Researcher: The target is a putative TetR family transcriptional regulator from Gordonia, and the site is a mostly helical surface.

Target sequence: MPESSPRPTAPQLRYLEAGLQILARDGYPSLKLAAVCDETSTTTGSFYYAFPNWASYCQQLIDYWRHTKSEVLIESVKSIDDPRERIDALLDVALNLPYESEAAIRIWSASDPDVARAVAEADAARVEVIADSYTALIGDAERGEHLARLAMMLLVGHELGTTSTFEELSWSFHSLLDWALGPGPDTPPR

Starting minibinder, 66 residues: DELENMDPFSLLFIAKTVLEESGEVTISEAEAVRVMLKVKKESKTTDKKERYKLYKEALIEYSKNN

This is the structural model for those sequences.
């Protein structure tokens, strides 16, 4: 269904956030019922009151990640008419993503086709909004596509690589924008 | 504390859920994100507890004016 799922209840939200924290800290192999209950200081009975089974929890966790860390963020910037302002907002969003939990979800996707589909959908939606925004800015759809793919390579490289810091990611995103624009209005004269 | 390790979007959505359940706020998810991004541009705090408080205050203010 393209319509958004019902919002999690406050108890469900607590468990879903705990799952993202376990993923970020310990990776997918550590995502287990006991760990989620320990993280929330709750019992398995309380967990099953919120979710009918473990498989349902895992599906809702992936839907929660895709919704809150991709779909809603894209929606928030799409109403910005000016393409430069929209790209600046996309940079702000990208620099605030939870890289560690997202990296764990990408690793999880290698062993779960439903997770793989959710990751592919999130990636495709991000490429689309970035490409459309650069295309509007520079008037060149082919170049806009390349810029979107480069931005995603930077993000995924940061998430899964061992040589990137947040500062390097930030520098790289801003450098990509500067390269697309040439000297901007706030770039000092040479 | 539970808030210390949360990314800004998780922090925002917890604040939104709490305020909506208490009836203090009505706001779309996308508009809440826009409010959060504005707060981050205007505030330099890195303290998660203070950020959470700022997000709650900003969401309440938005609901009063919209």
């Amino acid at each position: 269904m393209p319509e958004s799922s019902p919002r999690p209840t406050a108890p469900q939200l607590r468990y879903l956030e705990a799952g993202l924290q376990i993923l970020a800290r310990d990776g997918y192999p550590s995502l287990k019922l006991a760990a989620v209950c320990d993280e929330t200081s709750t019992t398995t009975g309380s967990f099953y009151y919120a979710f009918p089974n473990w498989a349902s929890y895992c599906q809702q966790l992936i839907d929660y990640w895709r919704h809150t860390k991709s779909e809603v963020l894209i929606e928030s910037v799409k109403s910005i008419d000016d393409p430069r302002e929209r790209i600046d907002a996309l940079l702000d969003v990208a620099l605030n993503l939870p890289y560690e939990s997202e990296a764990a979800i990408r690793i999880w996707s290698a062993s779960d086709p439903d997770v793989a589909r959710a990751v592919a959908e999130a990636d495709a939606a991000r490429v689309e909004v970035i490409a459309d925004s650069y295309t509007a800015l520079i008037g060149d759809a082919e170049r806009g596509e390349h810029l979107a793919r480069l931005a995603m390579m930077l993000l995924v490289g940061h998430e899964l690589g061992t040589t990137s810091t947040f500062e390097e990611l930030s520098w790289s995103f801003h450098s990509l924008l500067d390269w697309a624009l040439g000297p901007g209005p706030d770039t000092p004269p040479r | 504390d539970e808030l210390e390790n949360m990314d800004p979007f998780s922090l925002l959505f917890i604040a939104k859920t709490v305020l909506e359940e208490s009836g203090e706020v009505t706001i779309s998810e996308a508009e809440a994100v826009r409010v959060m991004l504005k707060v981050k541009k205007e505030s330099k705090t890195t303290d998660k507890k203070e950020r959470y408080k700022l997000y709650k205050e900003a969401l309440i203010e938005y609901s009063k004016n919209n």

Modeller: The structures and binding effects we discuss are all inferred by computation, not observed.

Researcher: Would Asn5Val with Phe9Met be worth keeping?

Modeller: No, predicted binding declines. Phe9, in the binder's first helix, rests against target Leu73, Val93, Asn96 and Leu97, while methionine reaches only Thr68 and Leu73. Valine also loses a backbone hydrogen bond to target Gln21. The ring probably fills its patch better, but either edit could be responsible.

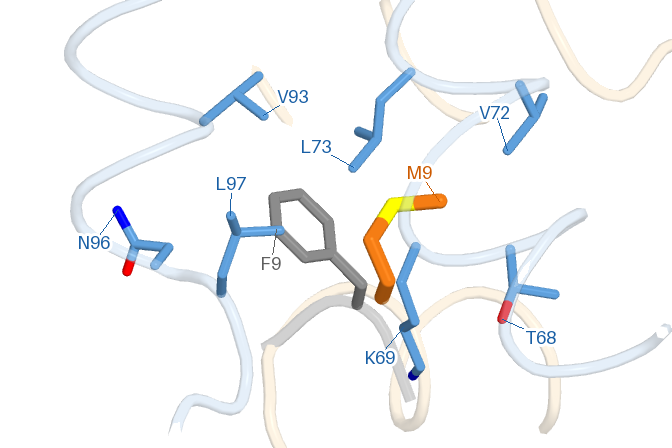
Phe9Met near target Leu73, Val93 and Leu97, with the old side chain gray, the new orange and target residues blue. These views use one predicted model apiece and draw its polar contacts as dashes; only those that persist from model to model count as bonds in the text.

Researcher: Do Phe13Leu, Val33Leu and Arg34Ser strengthen the binder's hold?

Modeller: No, modelled binding gets far weaker. Originally, Phe13 meets target Thr68 and Val72, Val33 meets target Leu73 and Ser76, and Arg34 hydrogen-bonds nearby. The mutant cannot be placed reliably, so its contacts offer no explanation.

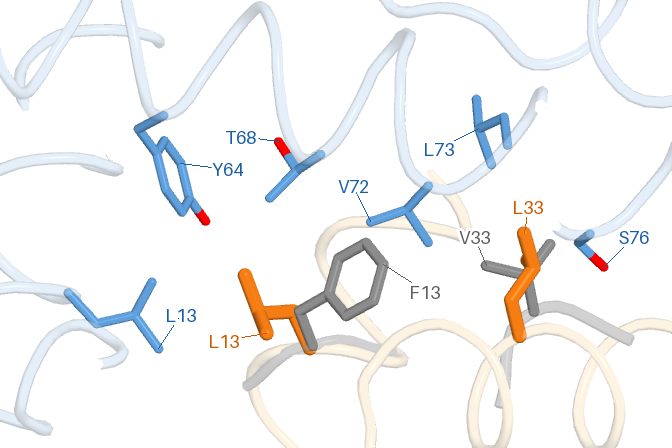
Val33Leu and Phe13Leu near target Thr68, Val72, Leu73 and Ser76.

Researcher: What do Glu24Lys and Ala30Pro do to affinity?

Modeller: Predicted affinity holds steady, so neither is kept. Binder loop position 24 makes no lasting contact, and proline, in the second helix, lies against target Glu75 and Ser76 as alanine does.

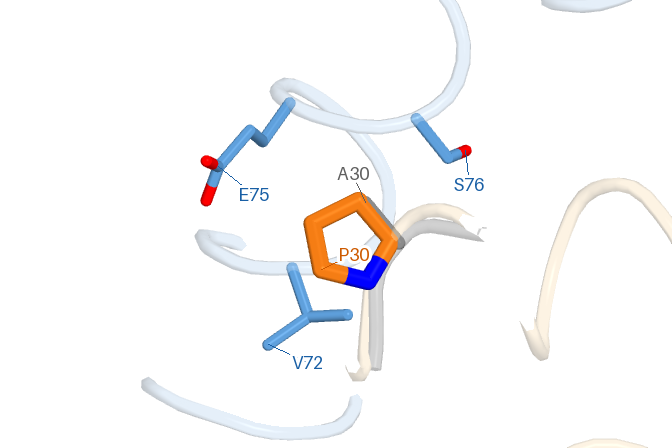
Ala30Pro beside target Val72, Glu75 and Ser76.

Researcher: Does Asp7Arg with Glu21Gly hurt or help?

Modeller: It hurts predicted binding badly, leaving no dependable bound structure. Binder Asp7 forms a salt bridge from its loop to target Lys69, which arginine might repel. Glu21 only grazes target Ala10, though glycine could loosen the binder's helix.

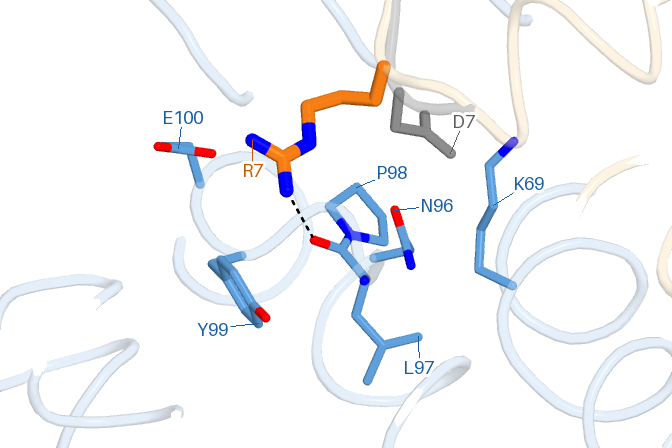
Asp7Arg near target Lys69 and Pro98.

Researcher: Would switching to the Ser10Ile, Val33Gln, Arg34Tyr mutant be an improvement?

Modeller: No, it is a large predicted setback, with no trustworthy placement. Isoleucine cannot make Ser10's side-chain hydrogen bonds to target Glu17 and Lys69, and glutamine would bring a polar group to target Leu73. Either may matter, as may the tyrosine.

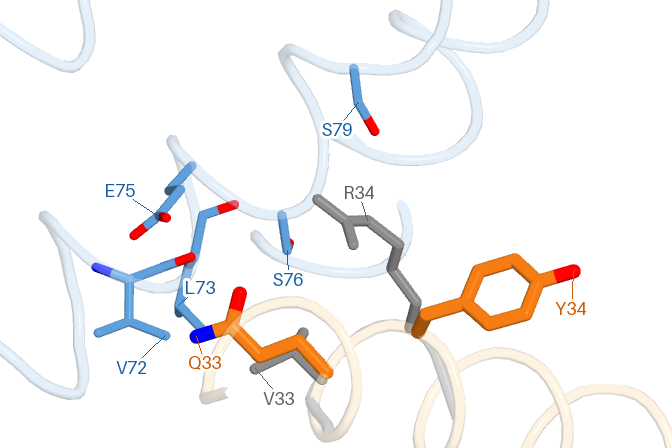
Arg34Tyr and Val33Gln laid onto the earlier design's pose, near target Leu73, Ser76 and Ser79.

Researcher: Does Pro8Glu with Phe13Leu count as a gain of binding?

Modeller: No, it is computed to be neutral, and the starting design stays. Glutamate only brushes target Asn96, where proline sits snugly, and leucine keeps target Thr68 but loses Val72. Leucine is tolerated here, so it probably does not explain the earlier collapse alone.

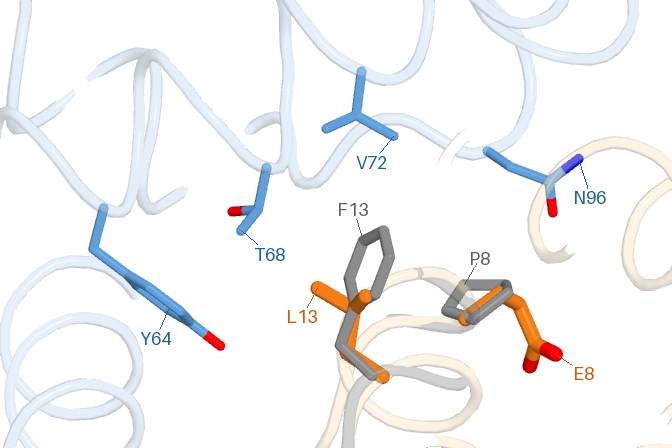
Phe13Leu and Pro8Glu with target Thr68, Val72 and Asn96.

Researcher: Would Asn5Gly with Lys16Leu be worth adopting?

Modeller: Yes, predicted binding improves, and both carry forward. Lys16, in the binder's first helix, puts a positive charge near target Arg7, whereas leucine nestles against that arginine. Relief of repulsion is plausible, but glycine, which gives up the bond to target Gln21, may contribute too.

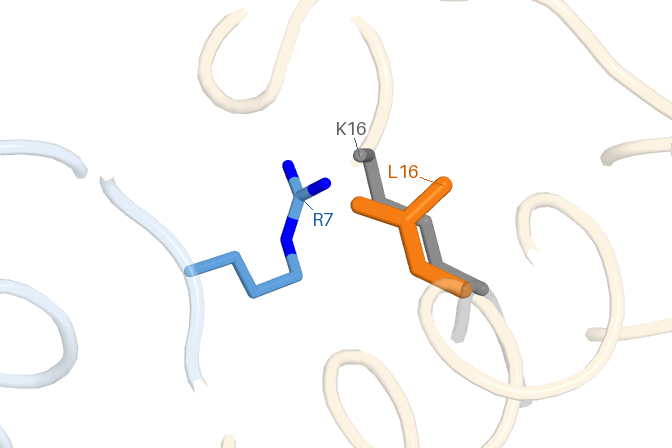
Lys16Leu beside target Arg7.

Researcher: Do Ser10Tyr, Phe13Thr and Glu29Phe tighten that design's grip?

Modeller: No, expected binding is much weaker, and no reliable arrangement emerges. The edits remove the serine bonded to target Glu17 and Lys69, the ring against target Thr68, and the glutamate linking target Arg7 and His67. Their effects cannot be separated.

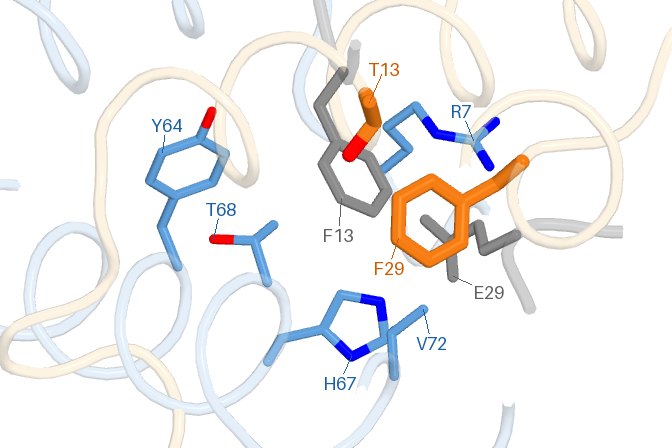
Glu29Phe and Phe13Thr laid onto the earlier design's pose, near target Arg7, His67 and Thr68.

Researcher: How do Gly5Asn, Leu16Lys and Val35Ile affect affinity?

Modeller: They lower predicted affinity. Lysine again sits near target Arg7, and binder Glu29 loses its salt bridge to that residue. Binder position 35 has no stable contact either way, so this near reversal supports keeping Gly5 and Leu16 as a pair.

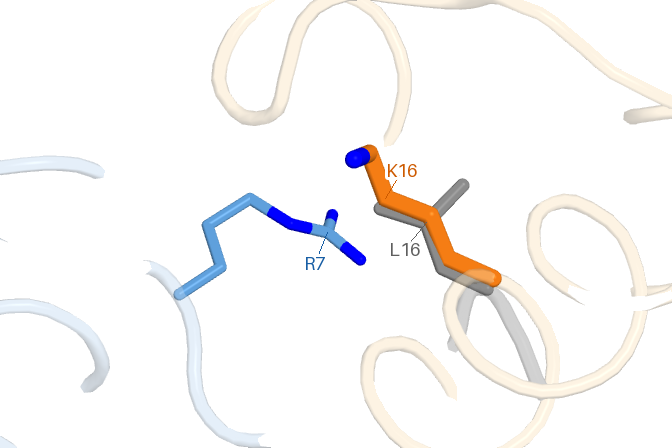
Leu16Lys beside target Arg7.

Researcher: Say whether Ala30Pro, Arg34Leu and Lys40Ser hurt or help.

Modeller: They help predicted binding, and all join the best design so far. Proline adds contact with target Val72 and a backbone hydrogen bond to Ser76. Leucine stays against target Ser76 without arginine's hydrogen bonds, and serine lets go of target Asn96. Meanwhile, binder Leu37 settles onto target Asp92 and Val93, and binder Lys41 pairs with that aspartate. The second helix may seat better overall, though no single edit can claim the credit.

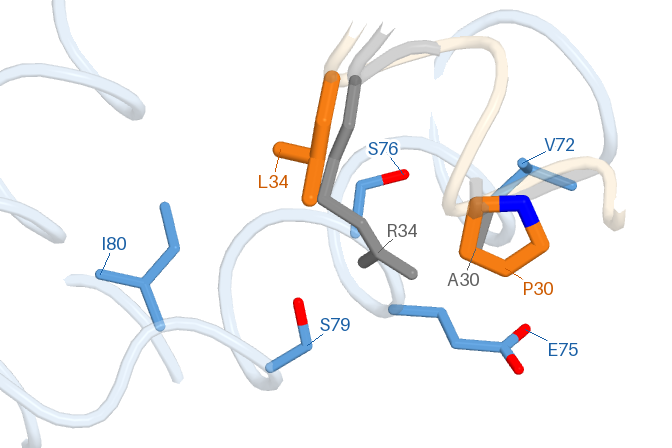
Ala30Pro and Arg34Leu near target Val72, Ser76 and Ser79.

Researcher: Would the Pro8His, Ser10Phe, Lys41Arg mutant improve on that?

Modeller: No, modelled binding falls sharply. Histidine adds a hydrogen bond to target Asn96, and arginine preserves the bridge to target Asp92. Suspicion falls on phenylalanine, which presses against target Leu13 and Glu17 but loses serine's bonds to Glu17 and Lys69.

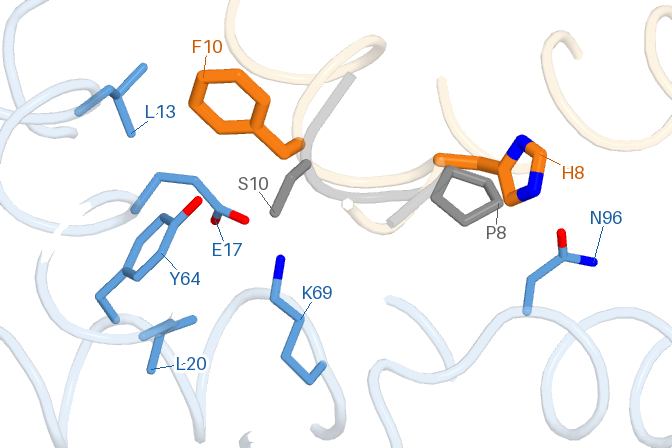
Ser10Phe and Pro8His with target Leu13, Glu17, Lys69 and Asn96.

Researcher: Is Glu4Lys with Ile14Val a gain-of-binding mutant?

Modeller: No, the prediction is neutral, and neither is retained. Binder position 4 skims target Gln21 with either charge. The shorter valine loses target Glu17 but still reaches Leu13.

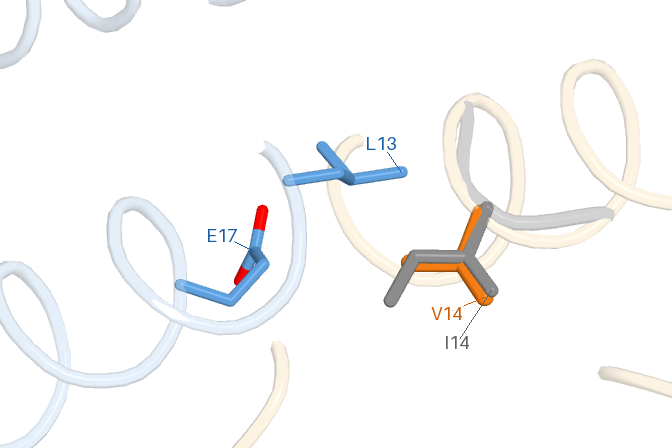
Ile14Val near target Leu13 and Glu17.

Researcher: Are Asp7Ser and Ser10Met worth taking up?

Modeller: No, predicted binding declines steeply. Serine stays against target Pro98 but loses the salt bridge to Lys69. Methionine trades hydrogen bonds for packing against target Glu17 and Leu20. Together they deprive target Lys69 of polar partners, a likely cost.

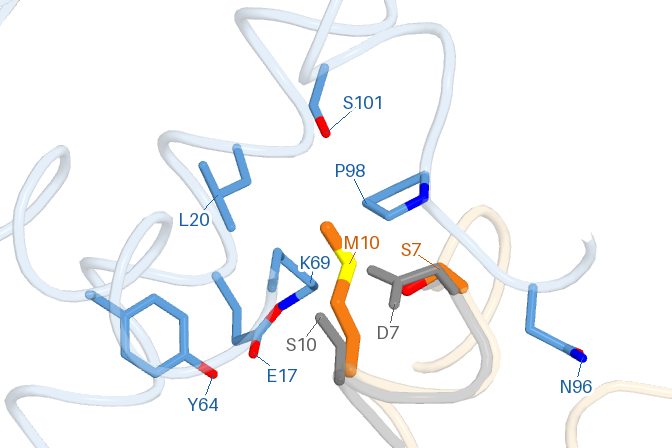
Ser10Met and Asp7Ser near target Glu17, Leu20, Lys69 and Pro98.

Researcher: Do Asp7Asn and Leu34Arg strengthen binding?

Modeller: No, it is predicted to weaken. Asparagine bonds to the backbone of target Asn96 but lacks the charge to bridge to Lys69. Arginine recovers hydrogen bonds to target Ser76 and Ser79, while binder Leu37 leaves target Val93. The added bonds apparently do not offset the losses.

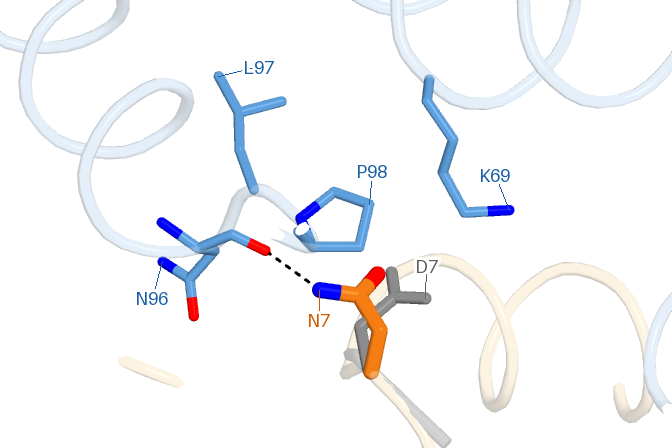
Asp7Asn near target Lys69, Asn96 and Pro98.

Researcher: What happens to affinity with Phe13Met and Glu20Leu?

Modeller: Computed affinity hardly moves, so both are set aside. Methionine keeps target Thr68 but not Val72, and leucine replaces a salt bridge to target Arg7 with packing against it. Both binder positions seem adaptable.

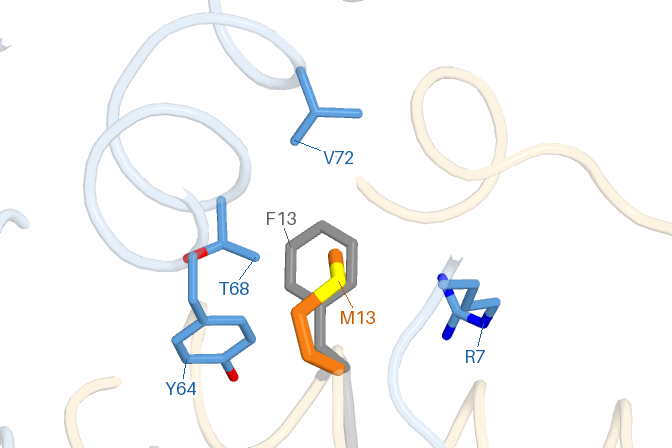
Phe13Met with target Tyr64, Thr68 and Val72.

Researcher: Do Met36Ala and Arg51Glu help or hurt?

Modeller: Neither, by the prediction, so the design is unchanged. These positions, in the binder's second and third helices, have no persistent target contact before or after.

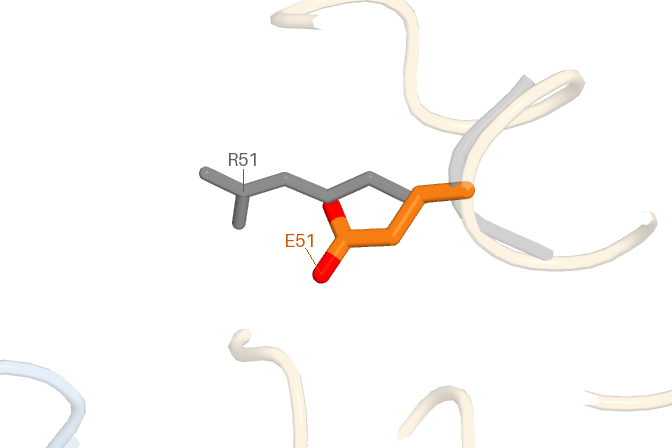
Arg51Glu, with no target residue close enough to draw.

Researcher: Would the Glu21Trp, Glu29His, Lys41Asn mutant beat the best design so far?

Modeller: No, it is a predicted setback. Histidine touches target Arg7 and Val72 but loses the salt bridge to Arg7 and hydrogen bond to His67. Asparagine reduces the bridge with target Asp92 to a hydrogen bond, and tryptophan finds no steady partner. Lost charge pairing is a plausible cause.

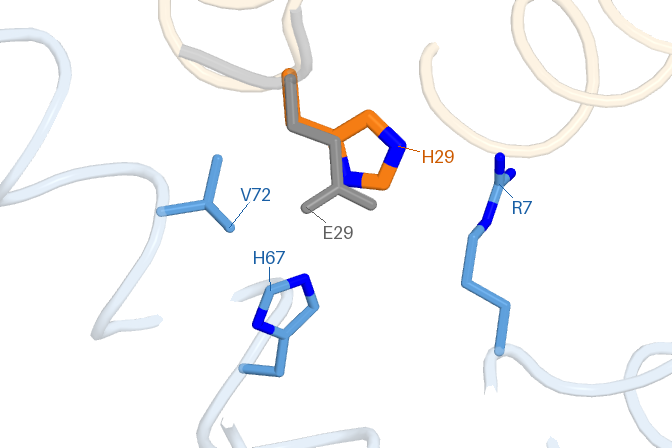
Glu29His near target Arg7, His67 and Val72.

Researcher: Should Ile14Val, Tyr55Phe and Glu57Ala be considered a gain?

Modeller: No, expected binding is about the same, and none is kept. Valine again holds target Leu13 without Glu17, and the third-helix edits make no lasting contact.

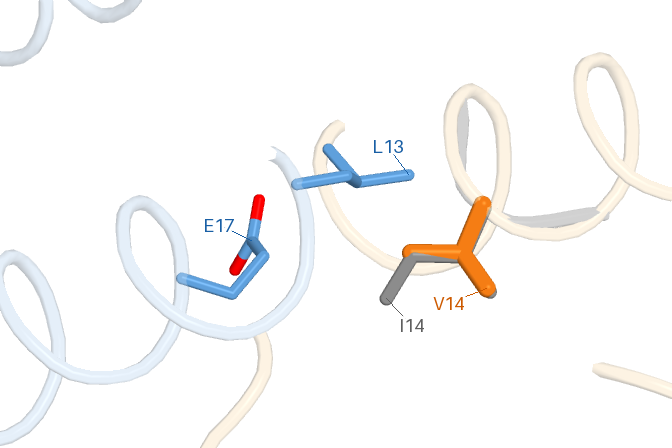
Ile14Val beside target Leu13 and Glu17.

Researcher: Which design is best overall?

Modeller: The one carrying Asn5Gly, Lys16Leu, Ala30Pro, Arg34Leu and Lys40Ser. It is predicted to bind far better than the start, with a confidently modelled interface.

Final sequence: DELEGMDPFSLLFIALTVLEESGEVTISEPEAVLVMLKVSKESKTTDKKERYKLYKEALIEYSKNN

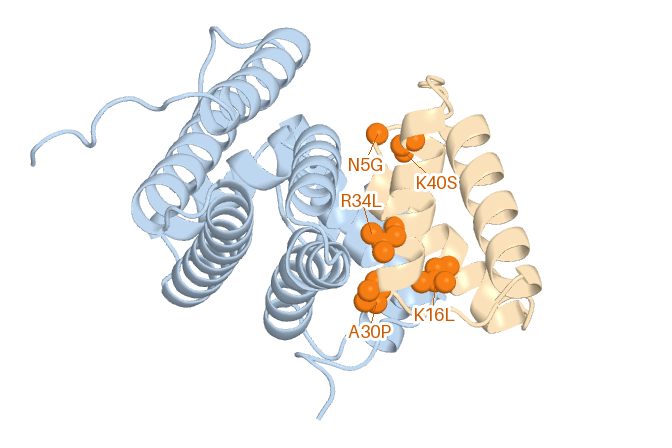
The final complex, target pale blue and binder pale orange, with side chains that differ from the start as orange spheres.

Researcher: What does this target want from a binder?

Modeller: The predictions favor nonpolar packing flanked by matched polar groups. They favor a negative charge at binder position 7 for target Lys69, and a small hydrogen-bonding residue at position 10 for target Glu17 and Lys69. Every mutant replacing binder Asp7 or Ser10 fares worse, although each carries other edits too.

For packing, they favor aromatic Phe9 and compact Val33 on the binder, both against target Leu73. Along the binder's second helix, they prefer Pro30, Leu34 and Ser40 together, with Leu37 reaching target Val93. Acidic Glu29 appears to suit target Arg7 and His67, and basic Lys41 to suit target Asp92. Binder positions 13 and 14 accept some smaller or more flexible nonpolar side chains.

Near target Arg7, they prefer leucine to lysine at binder position 16, alongside Gly5. That leucine is not among the final design's main contacts, so removing the charge may be what counts. The predictions argue against a positive charge there, bulk at position 10, and giving up the charge pairs at positions 7, 29 and 41.